The target is an N-acetyltransferase domain-containing protein from Gammaproteobacteria. Its binding site centred on a β-strand near the N-terminus, whose backbone was available to pair with a strand of a 66-residue minibinder. Hydrophobic side chains and arginines lined this stretch, with helices and loops close by.

Target sequence: MIFRLFFTQRRAGMETKRLKLIPACLERAEEAHQAVLRSQKTLEVYLPWVPHVLTLEAMIEGTEKAIANFDNFEEELRYFIIEKESDRLIGAVGLMIKDQEVSSFEIGYWQDDSAVGNGYISEAVLELERYAFEDLGARRIAITADSTNLKSRAVAKRCGYDFEGELRHDRVSTSGELSNTVVYAKIRH

Starting binder: GWRAFTIEYPHNGMEYTYEVEVPASASDREADEIVLFFLEELYEAVGGRNKTLARKIREVRRRLAQ

Predicted starting complex, target first:
């Protein structure tokens, strides 16, 4: 039997009621850069990478690395968070690949200050979690944070993550002092 | 002419789309046999653990058993 075969591939994104989670891309990198600049003082309190992407060139380089990581399924799958009604980039959420044998991941995120208070991060986290469990075969997803990062802890709790413990002197805070890590997780049997 | 069948499945953060075209003269059974061949090849290529491909394989096998 004679047949013909055609093939394409694309990076998979996700949608929620209000949001699109799109794989990080160069087309939106300048917008992401502007969101970080607007929110720098808030973001740099707990996110040590923020001072290293203050130029557009550095942001583009970081986005290129995120694209390569996505394509190779290494380190992180990074998604920009787009609010559907306005088509505005309001932050990012990432699925860090922690252990492929276990199928263990960690979720991280940041949000533009102007978008805070709308429940967008929790909405994005829940959809990325669904994708990881249902489509990627995840067996464990963690959210970790500095113990003093009450906002991040609140997101983990609102999304139904179970507190697993506090690791003392597990990180160096952005101020240079030792601090603790709190661990929240969900598992799938 | 040709008849087209689309196989779509996710794998490791990507979405793959294959379009399998068979001659318009092919019977439904002949088309299912070709599609099943490709589904089984793709399933093995991704390590034999893809839920979407497994479900599609079961569906085509069910039709062929009738």
């Amino acid at each position: 039997m004679i047949f013909r075969l055609f093939f394409t591939q694309r990076r998979a994104g996700m949608e929620t009621k209000r949001l699109k989670l799109i794989p990080a891309c160069l087309e939106r990198a300048e917008e992401a850069h502007q969101a970080v600049l607007r929110s720098q003082k808030t973001l740099e309190v707990y996110l040590p990478w923020v001072p290293h992407v203050l130029t557009l060139e550095a942001m583009i380089e970081g986005t290129e690395k995120a694209i390569a990581n996505f394509d190779n399924f290494e380190e992180e799958l990074r998604y920009f968070i787009i609010e559907k009604e306005s088509d505005r980039l309001i932050g990012a959420v990432g699925l860090m690949i922690k252990d492929q044998e276990v199928s263990s991941f960690e979720i991280g995120y940041w949000q533009d200050d102007s978008a805070v208070g709308n429940g967008y991060i929790s909405e994005a986290v829940l959809e990325l979690e669904r994708y990881a469990f249902e489509d990627l075969g995840a067996r464990r997803i963690a959210i970790t944070a500095d113990s003093t990062n009450l906002k991040s802890r609140a997101v983990a709790k609102r999304c139904g993550y179970d507190f697993e413990g506090e690791l003392r002197h597990d990180r160096v805070s952005t101020s240079g002092e030792l601090s603790n890590t709190v661990v929240y997780a969900k598992i799938r049997h | 002419g040709w008849r087209a069948f689309t196989i779509e499945y996710p794998h490791n953060g990507m979405e793959y789309t294959y379009e399998v075209e068979v001659p318009a003269s092919a019977s439904d059974r002949e088309a299912d046999e070709i599609v099943l061949f490709f589904l089984e090849e793709l399933y093995e290529a991704v390590g034999g653990r893809n839920k979407t491909l497994a479900r599609k394989i079961r569906e085509v096998r069910r039709r062929l058993a009738q």

In the starting model, the binder's second strand ran along target Arg4 to Arg10, while its first helix covered target Met1, Phe3 and Leu5. All structures and binding outcomes described here were computed, and none was measured. Each trial made replacements in the baseline, meaning the best binder up to that point.

## Trial 1: positions 12 and 38

The pair p.Asn12Arg + p.Phe38Val gave a large predicted gain. In the binder's loop, Asn12 had simply rested against target Phe73. The longer arginine kept that contact and added hydrogen bonds to target Gln100 and the backbone of target Asn72. On the binder's first helix, the smaller Val38 still reached target Phe3 and Leu5, and its neighbour Phe37 now met target Phe3 too. Either replacement could have driven the gain, and both entered the baseline.

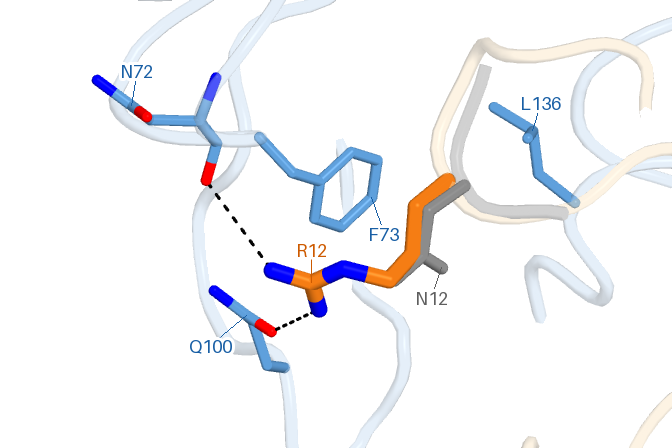
The p.Asn12Arg replacement near target Asn72, Phe73 and Gln100, with the old side chain in gray, the new one in orange and target residues in blue. The close-ups each come from a single predicted structure, whose polar contacts are dashed; the text goes by what most predictions agree on, which may be fewer bonds.

## Trial 2: positions 17 and 21

With p.Thr17Asn + p.Glu21Tyr, the design came out far behind in the prediction and could not be placed reliably on the target. Binder Thr17 and Glu21 had paired with the backbones of target Thr8 and Arg4, respectively, and Glu21 had also formed a salt bridge with that arginine. Tyrosine lacks the charge, and asparagine favors strands less than threonine, so both may have contributed.

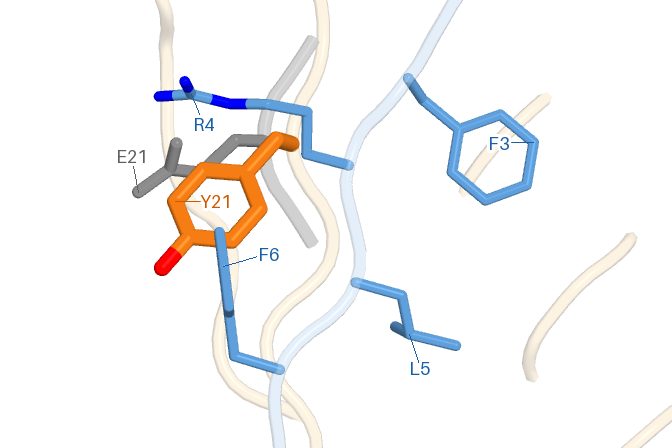
The p.Glu21Tyr replacement, laid onto the baseline's pose beside target Arg4 and Phe6.

## Trial 3: positions 14 and 16

A large predicted loss followed p.Met14Pro + p.Tyr16Asn, with no dependable model of the complex. Binder Met14 had nestled among target Gln9, Arg10, Arg11 and Phe70, while binder Tyr16 had hydrogen-bonded to Gln9. Proline restricts the backbone and has no amide hydrogen, so it plausibly distorted the start of the pairing strand.

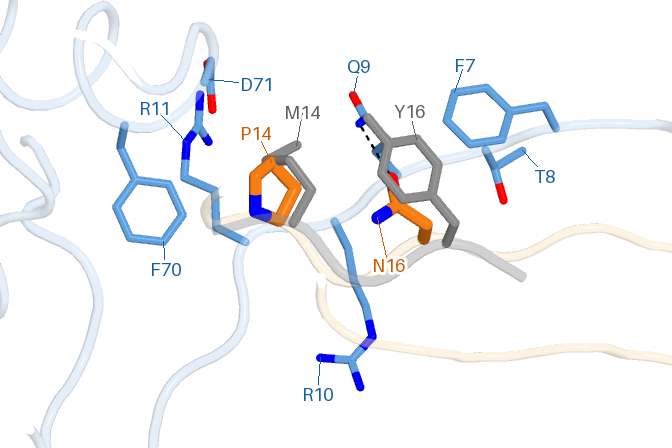
The p.Met14Pro + p.Tyr16Asn replacements with target Phe7 to Arg11, Phe70 and Asp71.

## Trial 4: positions 14 and 19

The combination p.Met14Trp + p.Glu19Gln was predicted to be neutral, leaving the baseline unchanged. Tryptophan stayed against target Gln9 to Arg11 and traded target Phe70 for Asp71, while binder Tyr16 lost its hydrogen bond to Gln9. Binder Gln19 preserved the backbone pairing with target Phe6, an interaction that needs no side-chain charge.

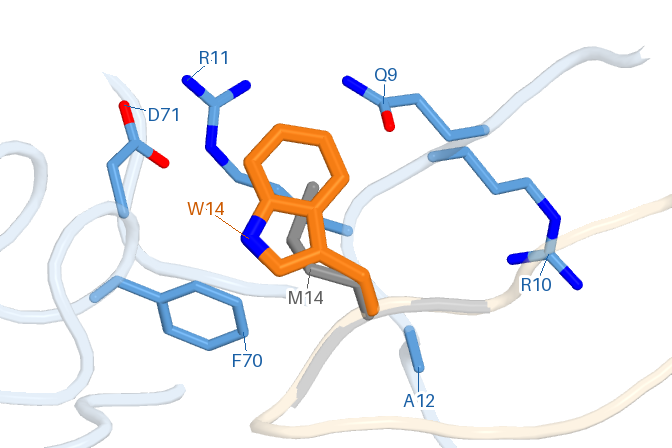
The p.Met14Trp replacement among target Gln9, Arg10, Arg11, Phe70 and Asp71.

## Trial 5: positions 30 and 51

The prediction hardly moved for p.Glu30Gln + p.Lys51Arg, and neither was kept. Glutamine lay against target Met1 as glutamate had. In the binder's second helix, arginine gave up the lysine's contact with target Glu134 and its hydrogen bond to the backbone of target Phe133, while staying near the like-charged target Arg188. The lost contacts apparently mattered little.

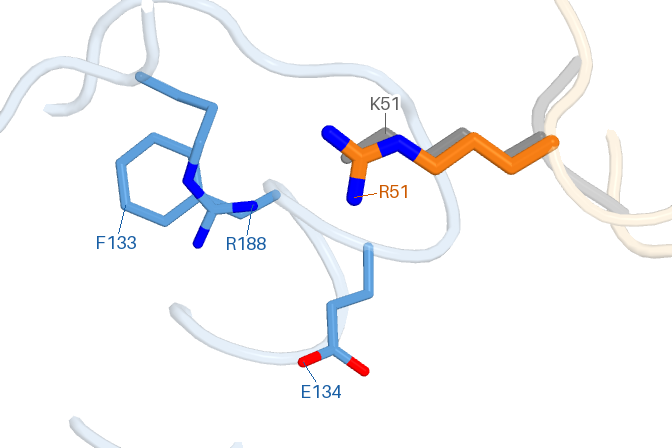
The p.Lys51Arg replacement beside target Phe133, Glu134 and Arg188.

## Trial 6: positions 16 and 19

The predicted effect of p.Tyr16Asn + p.Glu19Asp was positive, and this variant became the baseline. The compact asparagine still hydrogen-bonded to target Gln9 and also touched target Phe7, while aspartate retained the backbone bond to target Phe6. Elsewhere, binder Met14 exchanged target Arg10 for Asp71, and binder Lys51 lost its bond to target Phe133.

These modest shifts did not clearly explain the gain. However, Asn16 was evidently tolerated here, making proline the likelier cause of the loss in trial 3.

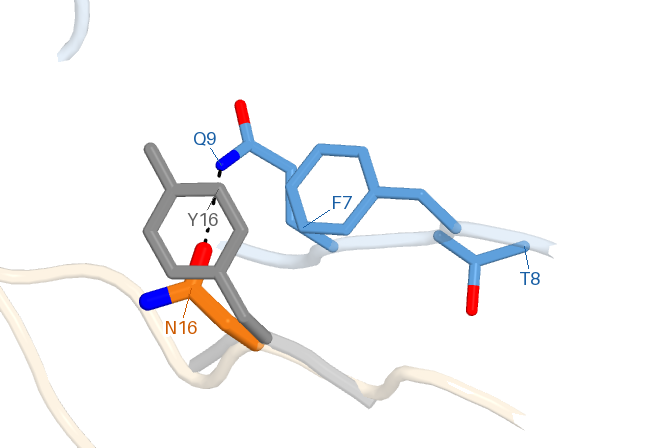
The p.Tyr16Asn replacement alongside target Phe7, Thr8 and Gln9.

## Trial 7: positions 15 and 21

The variant carrying p.Glu15Trp + p.Glu21Gln was expected to be a weaker binder. Both positions held their backbone pairing, with target Arg10 and Arg4 respectively, but the salt bridge to Arg4 became an ordinary hydrogen bond. Each replacement removed a negative charge beside a target arginine, suggesting that charge complementarity mattered along this strand.

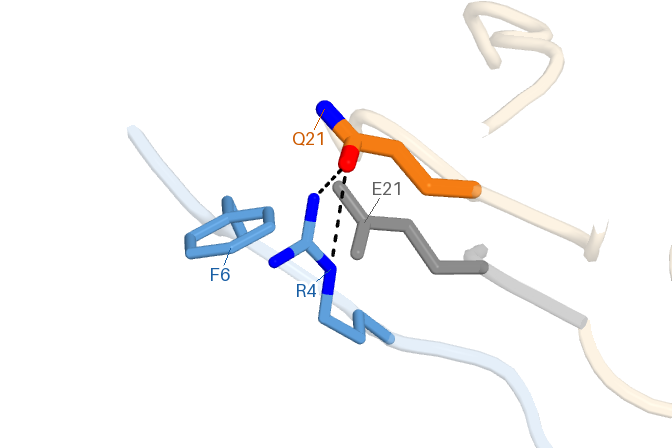
The p.Glu21Gln replacement next to target Arg4 and Phe6.

## Trial 8: positions 30 and 37

Making p.Glu30Asp + p.Phe37Tyr left the design level with the baseline in the prediction, so the pair was set aside. Aspartate still touched target Met1, and tyrosine still leaned on target Phe3. Both helix positions retained their chemical character, one acidic and one aromatic, which probably explained the tolerance.

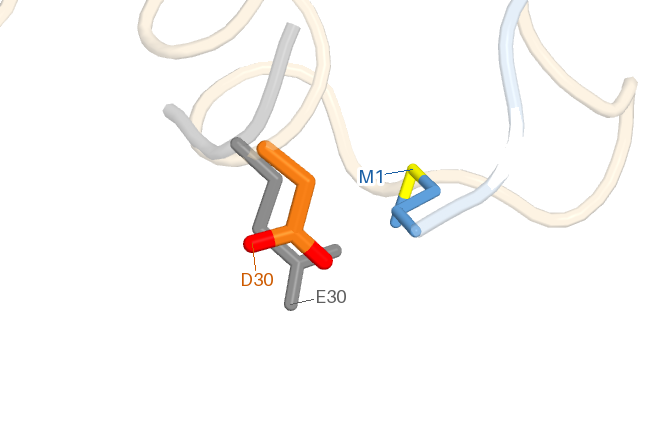
The p.Glu30Asp replacement beside target Met1.

## Trial 9: positions 17 and 49

Together, p.Thr17Tyr + p.Arg49Gln were predicted to be deleterious. Tyrosine kept the strand pairing and spread over target Thr8 and Arg10, while binder Glu15 lost its packing against that arginine. Glutamine relieved a like-charge encounter with target Arg139 but made no lasting contact of its own. Lost packing at either site may have outweighed that relief.

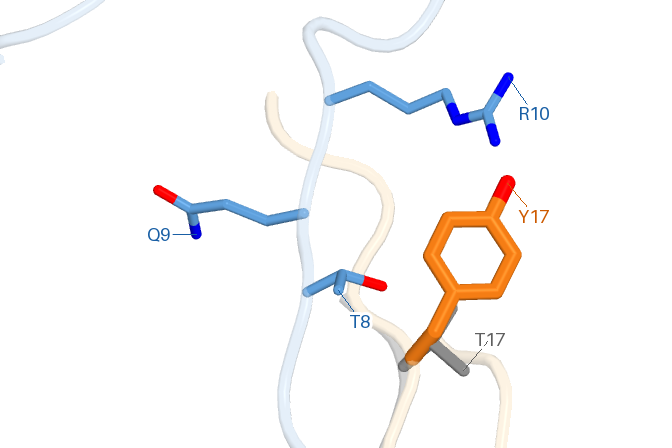
The p.Thr17Tyr replacement with target Thr8, Gln9 and Arg10.

## Trial 10: positions 12 and 51

For p.Arg12Tyr + p.Lys51Trp, the predicted effect was strongly negative, and the binder's placement became uncertain. In the baseline, binder Arg12 had bonded to target Asn72 and Gln100, and binder Lys51 had formed a salt bridge with target Glu134. Bulky aromatics may have fitted poorly where flexible, positive side chains had been, though their separate effects were unresolved.

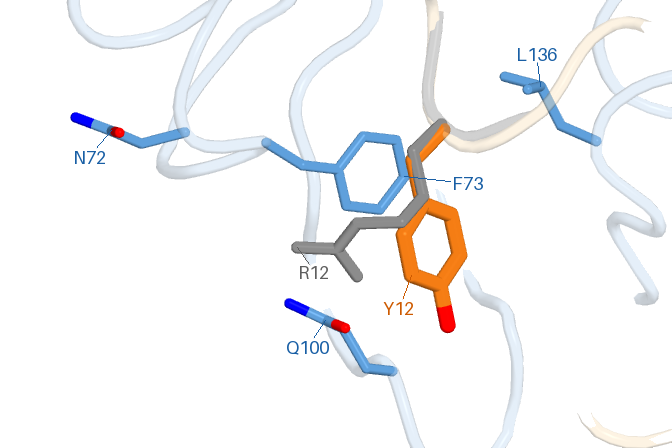
The p.Arg12Tyr replacement near target Asn72, Phe73, Gln100 and Leu136.

## Trial 11: positions 23 and 37

The replacements p.Pro23Ile + p.Phe37Thr produced a predicted loss. Isoleucine extended the backbone pairing to target Ile2, and a few other contacts appeared nearby. However, binder Thr37 and Val38 no longer sat against target Phe3, and binder Met14 and Glu21 each lost some packing. Thinner hydrophobic cover may have cost more than the added pairing returned.

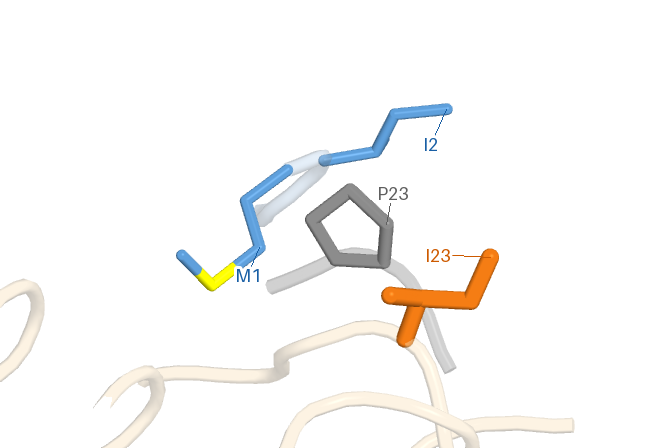
The p.Pro23Ile replacement beside target Met1 and Ile2.

## Trial 12: positions 12 and 51

No appreciable predicted change came from p.Arg12Lys + p.Lys51Arg, and the baseline stood. Binder Lys12 stayed on target Phe73 without the arginine's hydrogen bonds, and binder Arg51 lacked the salt bridge to target Glu134. Set against trial 10, this suggested that long, positive side chains mattered more than those particular bonds.

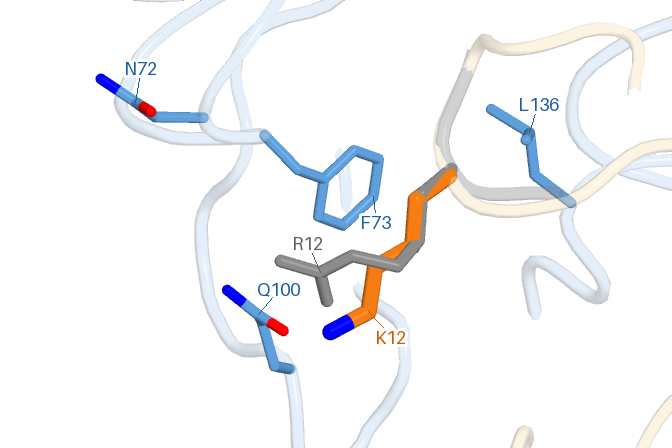
The p.Arg12Lys replacement with target Asn72, Phe73 and Gln100.

## Trial 13: positions 13 and 51

The design with p.Gly13Asn + p.Lys51Pro was expected to be a much weaker binder. Asparagine retained the backbone bond to target Ala12, added a hydrogen bond to the backbone of target Phe70, and pressed against target Phe70, Phe73 and Leu77. Proline only grazed target Glu134, and binder Pro10 lost contact with target Asp135. The new proline may have disturbed the second helix, or the loop may have needed glycine's flexibility.

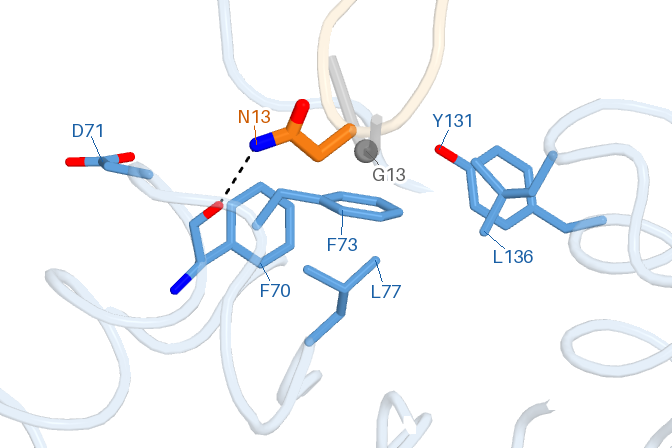
The p.Gly13Asn replacement among target Phe70, Phe73 and Leu77.

## Trial 14: positions 21 and 23

The pair p.Glu21Trp + p.Pro23Val fell far behind in the prediction, yielding no trustworthy bound arrangement. Binder Glu21 had engaged target Arg4 and Phe6, and binder Pro23 had rested on target Met1. Losing the acid beside Arg4 was a plausible cause, consistent with trials 2 and 7, although it was never tested alone.

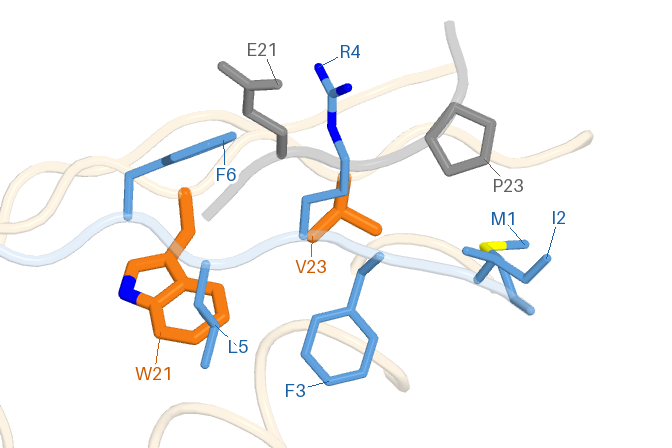
The p.Glu21Trp + p.Pro23Val replacements, laid onto the baseline's pose along target Met1 to Phe6.

## Trial 15: positions 12 and 49

Combining p.Arg12Gly + p.Arg49Lys was predicted to be strongly deleterious. Without a side chain, binder Gly12 lost the hydrogen bonds to target Asn72 and Gln100 and merely brushed target Phe70, Phe73 and Leu136. Binder Lys49 left target Arg139 for a glancing contact with target Glu101. Reduced packing at either position could have accounted for the result.

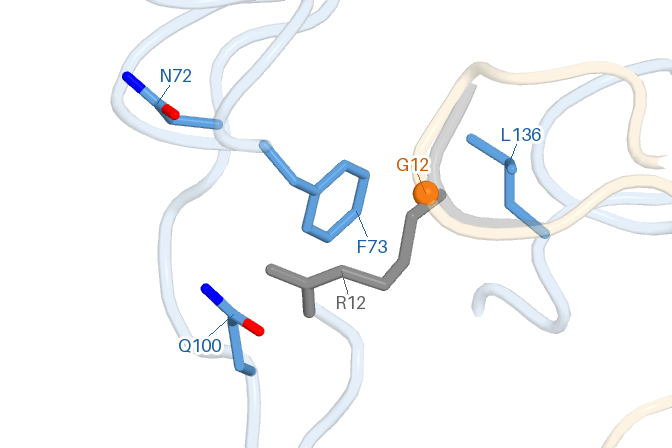
The p.Arg12Gly replacement near target Asn72, Phe73, Gln100 and Leu136.

## Trial 16: positions 12 and 34

The predicted effect of p.Arg12Lys + p.Ile34Val was neutral, and neither was carried forward. Lysine again kept the contact with target Phe73 while forgoing the hydrogen bonds. The slightly smaller valine still covered target Met1 and Phe3, and binder Val22 also reached Met1, apparently preserving the hydrophobic patch.

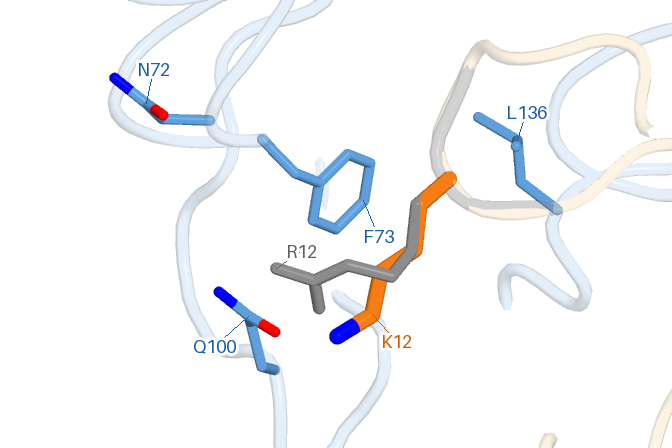
The p.Arg12Lys replacement beside target Asn72, Phe73, Gln100 and Leu136.

## What the predictions favored

The best design overall came from trial 6. It carried p.Asn12Arg + p.Tyr16Asn + p.Glu19Asp + p.Phe38Val and came out far ahead of the start in the prediction, with a confidently modelled interface.

Final binder: GWRAFTIEYPHRGMENTYDVEVPASASDREADEIVLFVLEELYEAVGGRNKTLARKIREVRRRLAQ

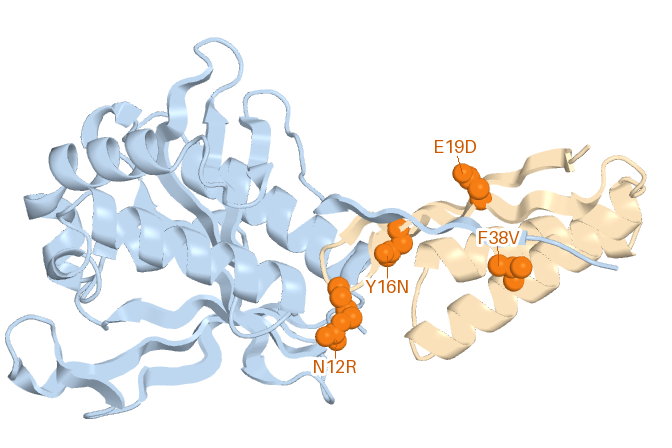
The whole final complex, with the target in pale blue, the binder in pale orange and side chains that differ from the start as orange spheres.

The predictions favored a binder built around backbone pairing, with its positions 13, 15, 17, 19 and 21 bonded to target Ala12, Arg10, Thr8, Phe6 and Arg4. Along that strand, they preferred glutamates at 15 and 21 beside the target's arginines, and the compact combination of Asn16 and Asp19. Binder position 14 accepted methionine or tryptophan.

Around the strand, they favored arginine or lysine at binder position 12 against target Phe73, and hydrophobic cover for target Met1, Phe3 and Leu5 from binder positions 34, 37 and 38, with an aromatic at 37. Binder position 51 accepted either lysine or arginine, while both variants that replaced binder Arg49 fell behind.

Because replacements came in pairs, the warnings remained inferences. On the binder, the predictions argued against proline at 14 or 51, uncharged residues at 21, glycine or tyrosine at 12, tryptophan at 51, and giving up Gly13 or Thr17.